Editing a nanobody against a DUF6723 family protein

The target was a DUF6723 family protein from Burkholderiaceae, possibly a single domain of it: MASPKGTRADYQVTVSTQKTPRGYVAKLKVIRLVDRRTIYPFFGGKAMPSFVDWEQARTFGFEYGWPLVDGDIAVPEP

The starting nanobody, numbered sequentially rather than by an antibody scheme, was: QVQLQESGGGLVQPGGSLRLSCAASGRTSRVISMSWFRQAPGKEREFVATAFWSSSSTFYADSVQGRFTVSRDNAKNTVYLQMNSLKPEDTAVYYCAILKLPGPGSNEYYWGQGTQVTVSS

Predicted structure:
Amino acid sequence: MASPKGTRADYQVTVSTQKTPRGYVAKLKVIRLVDRRTIYPFFGGKAMPSFVDWEQARTFGFEYGWPLVDGDIAVPEP
Amino acid sequence: QVQLQESGGGLVQPGGSLRLSCAASGRTSRVISMSWFRQAPGKEREFVATAFWSSSSTFYADSVQGRFTVSRDNAKNTVYLQMNSLKPEDTAVYYCAILKLPGPGSNEYYWGQGTQVTVSS
Repeated sequence: MASPKGTRADYQVTVSTQKTPRGYVAKLKVIRLVDRRTIYPFFGGKAMPSFVDWEQARTFGFEYGWPLVDGDIAVPEP
Repeated sequence: QVQLQESGGGLVQPGGSLRLSCAASGRTSRVISMSWFRQAPGKEREFVATAFWSSSSTFYADSVQGRFTVSRDNAKNTVYLQMNSLKPEDTAVYYCAILKLPGPGSNEYYWGQGTQVTVSS
């Protein structure tokens, strides 16, 4: 956070996939490295879409996670 | 906070089309995505489609892929769901949802009131 704006390199976005009866679901965790603050907990859930193809689920996870990072850069969590 | 207004639901025959709209107003900064979910009687709410605010990426549930198209109008903070080739199993209340960035005390999703879509002959 400091005087310069943060960048994506200040964050860790972790995506894994989980097979469920509905298909593959992304599990996402977003951490801010400077203070190890969890911005998004590592959850899959019923609200997350399921996919037949695990690569689609993984892609969704990253497409979901990086905008969260961008938002925290703009207006950081305290 | 954010107010969501869905519209465009109704009664339609199988094979028909409907276009749903969801307009967001209020504090729309920090919006990540706008999504459609649906809930049929006696069933859990399920994901339908998502449009991301800052990219052209869209995602669809397998059950609607190729039949539904989500799009957005950034100037109006509005998302649309074009539903083609409708089937009776598409019958549900359709909810618009906005994902905002987490903050102190905030939930991940804000939900509209829903609009009924009924597909029957």

All structures here were computer models, and the effects on binding were predicted from those models rather than measured.

Round 1. The first edit was Y109R, in CDR3. The starting nanobody, which served as the template, could not be placed confidently on the target, so Y109 had no identifiable partners. The predicted stability of the complex was essentially unchanged. R109 did rest against target A47, but a small nonpolar residue offers nothing to an arginine's charge, which may be why the contact brought no gain. Y109 stayed.

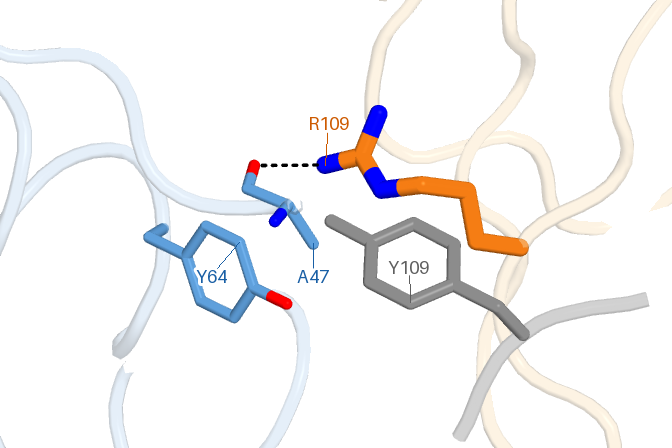
Y109R near target A47 and Y64, with the old side chain in gray, the new one in orange and target residues in blue. Dashes in these pictures mark polar contacts in a single prediction; the text counts only contacts that most of the models share.

Round 2. S55Y replaced a small CDR2 serine with an aromatic ring, again with no dependable picture of what the old residue touched. This was predicted to destabilize the complex. The variant had no reliable docking position either, so contacts could not explain the result, and the serine was kept.

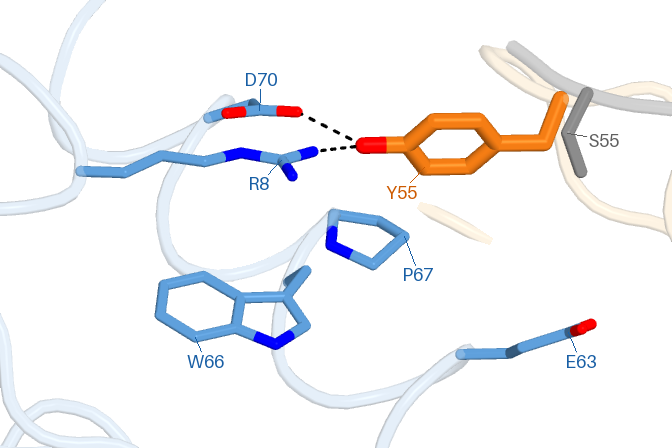
S55Y with target R8, E63, W66, P67 and D70.

Round 3. R30K exchanged one positive side chain for another in CDR1, where the partners of R30 were likewise unknown. The swap was predicted to stabilize the complex, and it became the template. K30 made no persistent contact with the target, so the benefit had no obvious structural explanation. An indirect effect on the loop was possible. From here on, the template had a binding pose against which edits could be read.

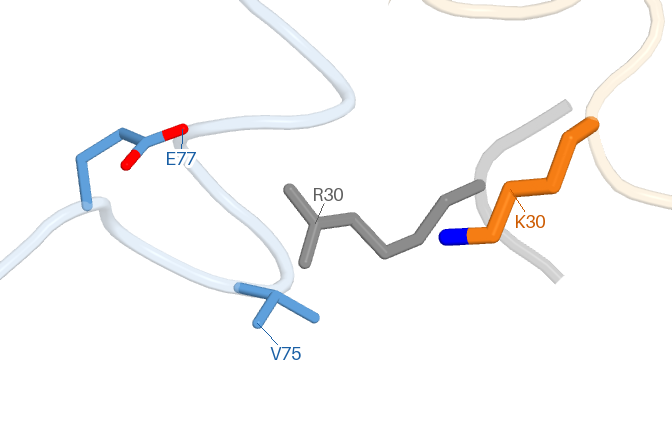
R30K with target V75 and E77.

Round 4. L99D put an acid in place of a CDR3 leucine that lay against target Y64. The model predicted a more stable complex, and D99 was carried forward with K30. The aspartate still packed against Y64, but it also hydrogen-bonded to that tyrosine and formed a salt bridge with target K46. Replacing a hydrophobic interface residue with a charge is often costly, because the charge has to shed water. Here the carboxylate found two polar partners that leucine could not use in that way, which probably repaid the cost.

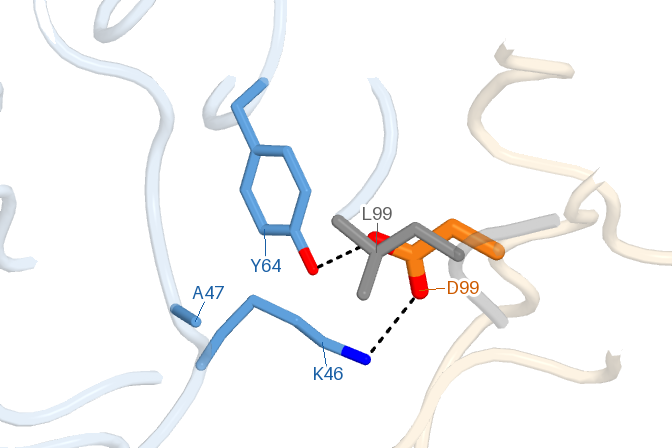
L99D with target K46, A47 and Y64.

Round 5. Next came G105R, at a CDR3 glycine with no consistent target contact. The complex was predicted to be destabilized. R105 reached target P41, and binder I32 picked up target L68, but the arginine formed no salt bridge. Losing glycine's backbone freedom may have cost more than these contacts returned, at least with the rest of the loop as it then was. The template kept G105.

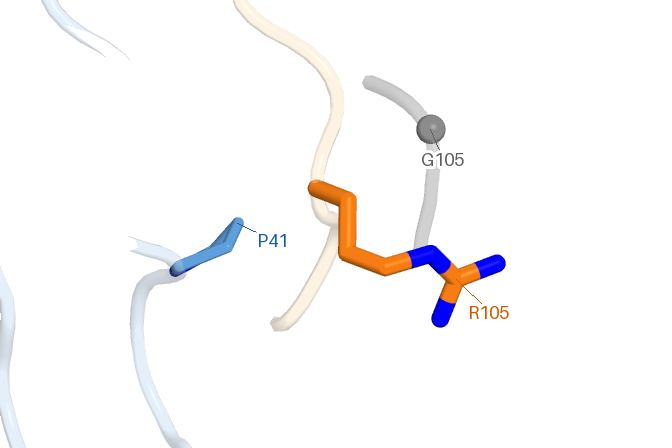
G105R beside target P41, with the old binder superimposed on the new pose.

Round 6. I32V/S57H/N107L touched all three CDRs. In the template, I32 packed against target Y64 and P67, S57 sat against target E63 and hydrogen-bonded to it, and N107 made a backbone hydrogen bond with target K46. Together the edits were predicted to destabilize the complex severely. No trustworthy pose remained. A shorter side chain at 32 or a bulkier one at 57 could have disturbed the fit to the target's helix, but this round could not apportion the damage among the three. None was adopted.

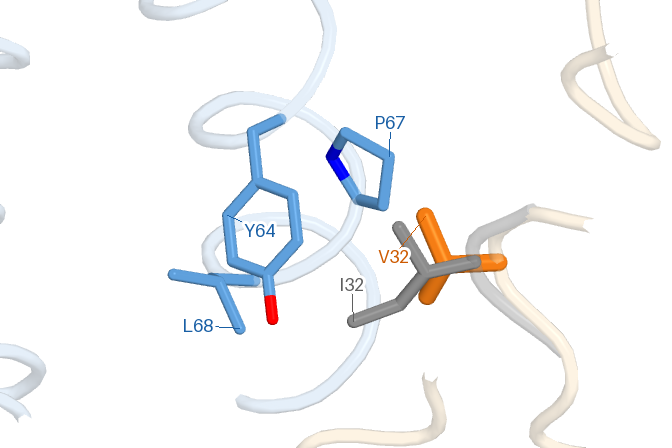
I32V near target Y64, P67 and L68, with the variant superimposed on the earlier design's pose.

Round 7. F52V shrank a CDR2 phenylalanine that spanned target F60, E63 and Y64. A large loss of stability was predicted. V52 reached only Y64, and the nanobody shifted. Binder K30 gained a salt bridge to target E77, and binder I32 gained target Y40 and L68. Meanwhile binder F47 lost target F51, binder T50 lost target F60, and binder S55 lost its hydrogen bond to target E63. The ring had apparently held its neighbors in place as well as making contacts of its own, and the new salt bridge did not compensate. F52 was retained.

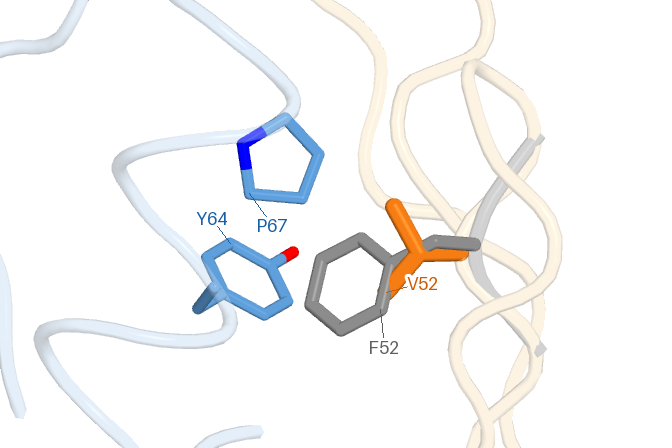
F52V with target Y64 and P67, the old binder overlaid on the new pose.

Round 8. N107L was tried alone, at the CDR3 asparagine that had the backbone hydrogen bond with target K46. It was predicted neither to stabilize nor to destabilize the complex appreciably. In a shifted pose, L107 nestled against target A47, M48 and Y64. Binder I32 gained target L68 while binder L101 lost it, and binder Y109 hydrogen-bonded to the backbone of target A47. The gains and losses seemed to cancel, and the template kept N107. This also suggested that the leucine by itself had not caused the collapse in round 6.

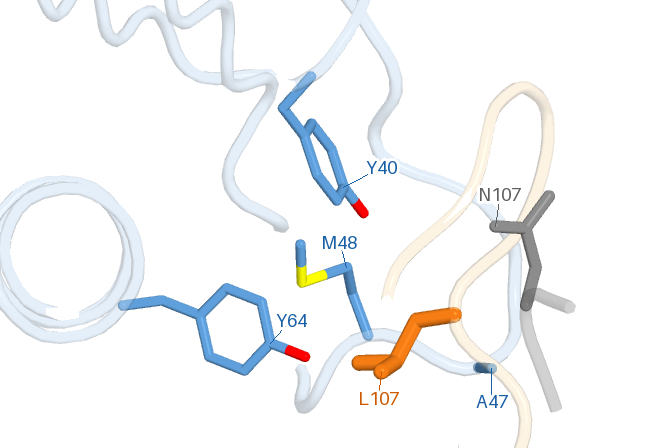
N107L with target Y40, A47, M48 and Y64, the old binder overlaid on the new pose.

Round 9. F52R/S57W/N107Y introduced three large side chains. The old residues had supplied the ring contact with target F60, E63 and Y64, a hydrogen bond to target E63, and the backbone hydrogen bond with target K46, respectively. The prediction was a sharply destabilized complex, and the set was dropped. The variant could not be docked with confidence. Arginine might have looked a reasonable partner for E63, but it would also have put a charge against two aromatic rings, and tryptophan needs far more room than serine. Either could have contributed, though neither was tested alone.

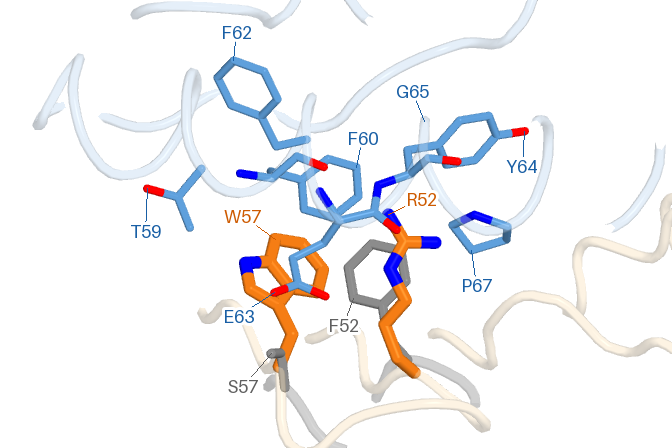
F52R and S57W near target T59, F60, E63 and Y64, with the variant placed on the earlier design's pose.

Round 10. In F52Y/S57Y/Y109L, the same two CDR2 residues, which met target F60, E63 and Y64, changed along with the CDR3 tyrosine that leaned on target K46. This combination was predicted to destabilize the complex greatly. Again there was no reliable pose, and the template stood. Tyrosine adds only a hydroxyl to phenylalanine, but the two accompanying edits prevented a verdict on F52Y itself. All three variants with a ring at 57 had lost their pose, which hinted at limited space there without proving it.

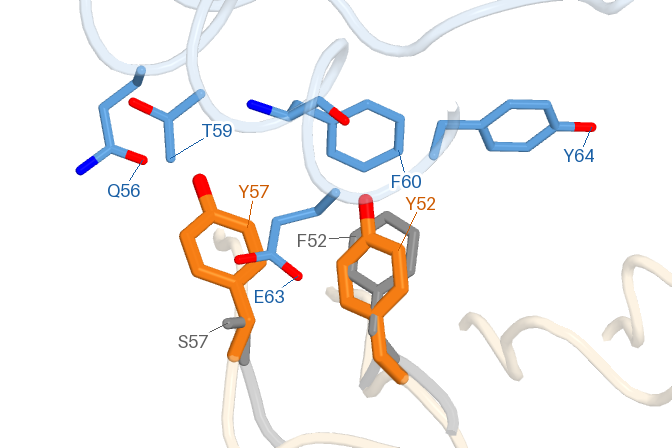
F52Y and S57Y near target Q56, T59, F60, E63 and Y64, with the variant placed on the earlier design's pose.

Round 11. S54W enlarged a CDR2 serine that only grazed target P67. Predicted stability fell. The tryptophan found plenty of surface on target D70, G71, A74 and V75, but the nanobody moved. Binder K30, I32 and F37 gained target V75, L68 and A47, respectively, while binder I32, F47 and T50 lost target Y64, F51 and F60. Accommodating the indole seemingly traded packing on the target's aromatic residues for less valuable contacts, so S54 remained.

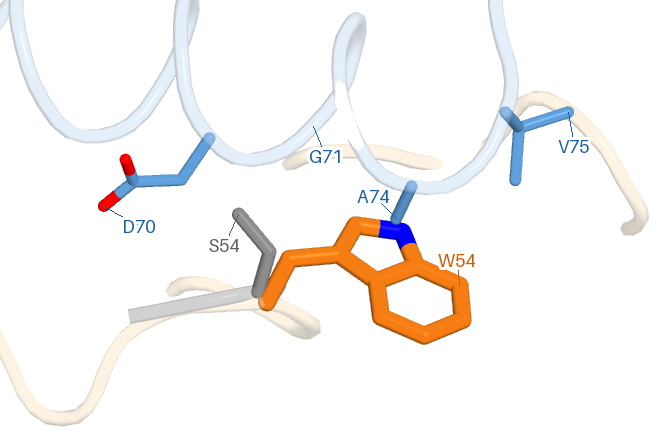
S54W with target D70, G71, A74 and V75, the old binder superimposed on the new pose.

Round 12. F52I put a branched aliphatic side chain in place of the CDR2 ring lying across target F60, E63 and Y64. Substantial destabilization was predicted, and the edit was discarded. I52 merely brushed those three residues and target P67. Binder S55 lost its hydrogen bond to target E63, and binder S57 no longer packed against that glutamate. The three peripheral contacts gained in round 11 reappeared without rescuing the design. Isoleucine was hydrophobic enough, but it probably lacked the reach and flat face of phenylalanine.

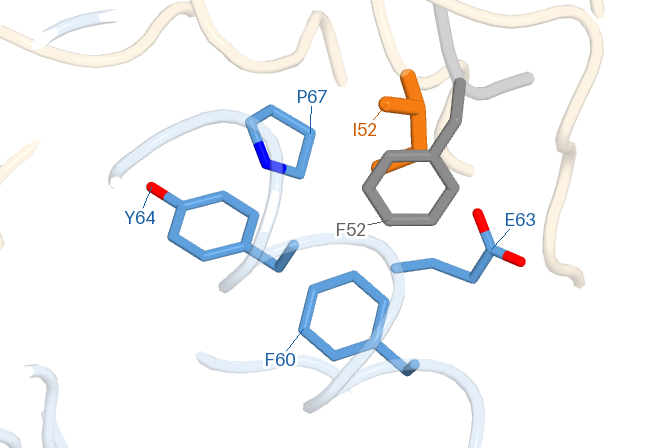
F52I with target F60, E63, Y64 and P67.

Round 13. F59I made the same substitution further along CDR2, where binder F59 contacted target F51, T59, F60 and E63. The complex was predicted to be about as stable as before. I59 settled on target F60, E63 and Y64 as the pose shifted. Binder I32 exchanged target Y64 for Y40 and L68, binder S33 hydrogen-bonded to Y64, and binder F47 and T50 lost their contacts with target F51 and F60. Position 59 thus appeared more forgiving than 52, perhaps because isoleucine could still pack properly there. With nothing gained, the template kept F59.

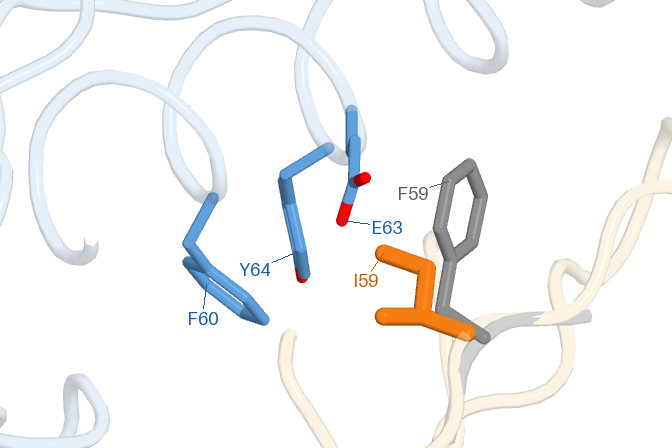
F59I with target F60, E63 and Y64, the old binder superimposed on the new pose.

Round 14. F52L placed leucine at the CDR2 position that covered target F60, E63 and Y64. It was predicted to leave the complex far less stable. The model could no longer settle on a pose, and F52 stayed. Valine, isoleucine and leucine had now each been tested alone with the same outcome, making a strong case that this site depended on the size and shape of the ring rather than on hydrophobicity in general.

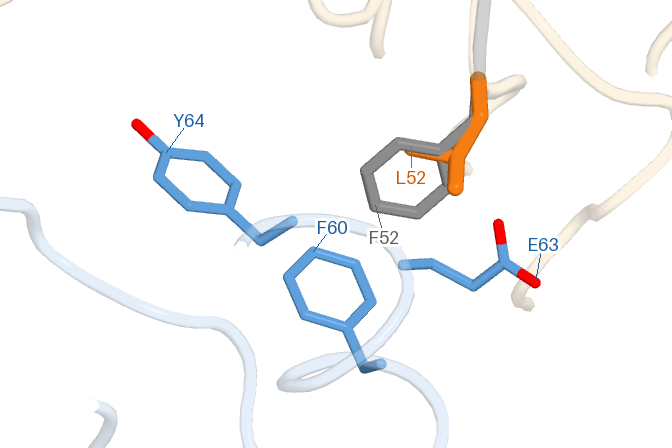
F52L near target F60, E63 and Y64, with the variant overlaid on the earlier design's pose.

Round 15. G105R/N107L/Y109D changed three CDR3 residues. G105 had no lasting contact, N107 had the backbone hydrogen bond with target K46, and Y109 packed against that same lysine. The trio was predicted to stabilize the complex and became the new template. D109 formed a salt bridge with K46, L107 packed against target F42, K46 and Y64, and R105 only skimmed target F43 and E77. Plausibly, the lysine was now complemented in two ways, with acids for its charged tip and leucine for its hydrocarbon stem. G105R alone had been unfavorable and N107L alone neutral, but Y109D was never isolated, so the gain could have come from the aspartate or from cooperation among the edits.

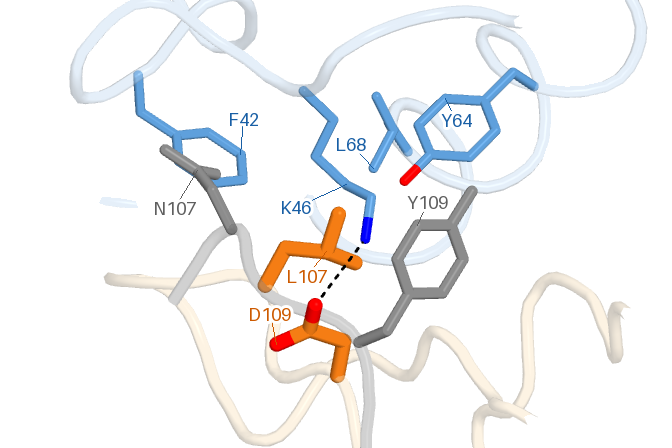
N107L and Y109D with target F42, K46, Y64 and L68, the old binder overlaid on the new pose.

Round 16. P104S/L107N/D109Y restored the original residues at 107 and 109 and replaced a CDR3 proline. In the template, P104 rested on target V75, L107 on target F42, K46 and Y64, and D109 paired with K46. Stability was predicted to drop steeply, and the edits were rejected. Neither S104 nor N107 held a steady contact. Y109 packed against K46 and hydrogen-bonded to the backbone of target A47, but the salt bridge was gone. The result fitted the idea that L107 and D109 mattered, although losing the proline's packing and rigidity could also have contributed.

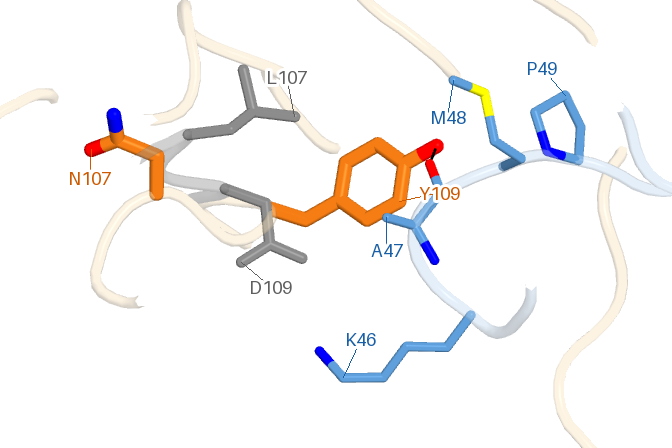
L107N and D109Y with target K46, A47, M48 and P49, the old binder overlaid on the new pose.

The best design overall was the round 15 template, carrying R30K/L99D/G105R/N107L/Y109D: QVQLQESGGGLVQPGGSLRLSCAASGRTSKVISMSWFRQAPGKEREFVATAFWSSSSTFYADSVQGRFTVSRDNAKNTVYLQMNSLKPEDTAVYYCAIDKLPGPRSLEDYWGQGTQVTVSS

It was predicted to form a far more stable complex than the starting nanobody, although confidence in its modelled interface was only moderate.

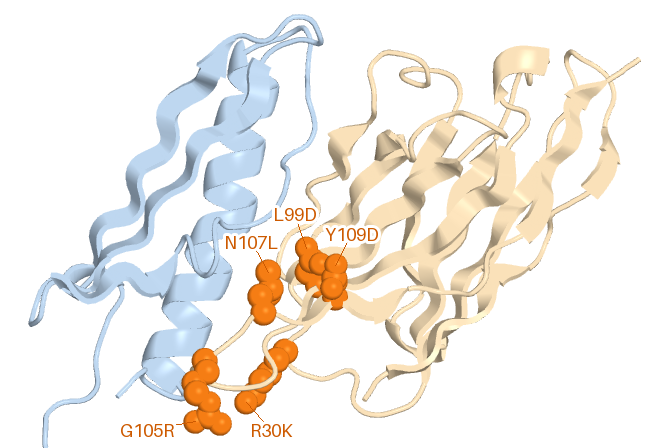
The final complex, with the target in pale blue, the binder in pale orange and the side chains that differ from the start as orange spheres.

For this target, the predictions favored a binder that covered the helical face at F60, E63, Y64 and P67 while engaging the loop residue K46. On the helix, the clearest preference was for phenylalanine at binder position 52. Around it, binder I32 and T50 added packing, position 59 accepted phenylalanine or isoleucine, and the small hydroxyl side chains of binder S55 and S57 hydrogen-bonded to target E63. The framework took part too, with binder F47 on target P49 and F51 and binder D62 bonded to the backbone of target V52, though neither was edited.

At target K46, the predictions favored acidic partners. Aspartate at binder position 99 had direct support, while aspartate at 109 and leucine at 107 were favored as part of a combination, with binder P104 resting on target V75 in the same loop. The models argued against aliphatic residues at binder position 52, against bulky aromatics at 54 and 55 and, less certainly, 57, and against arginine at 105 on its own. Extra contacts at the edge of the site generally did not pay when they came at the expense of the CDR2 fit against the helix.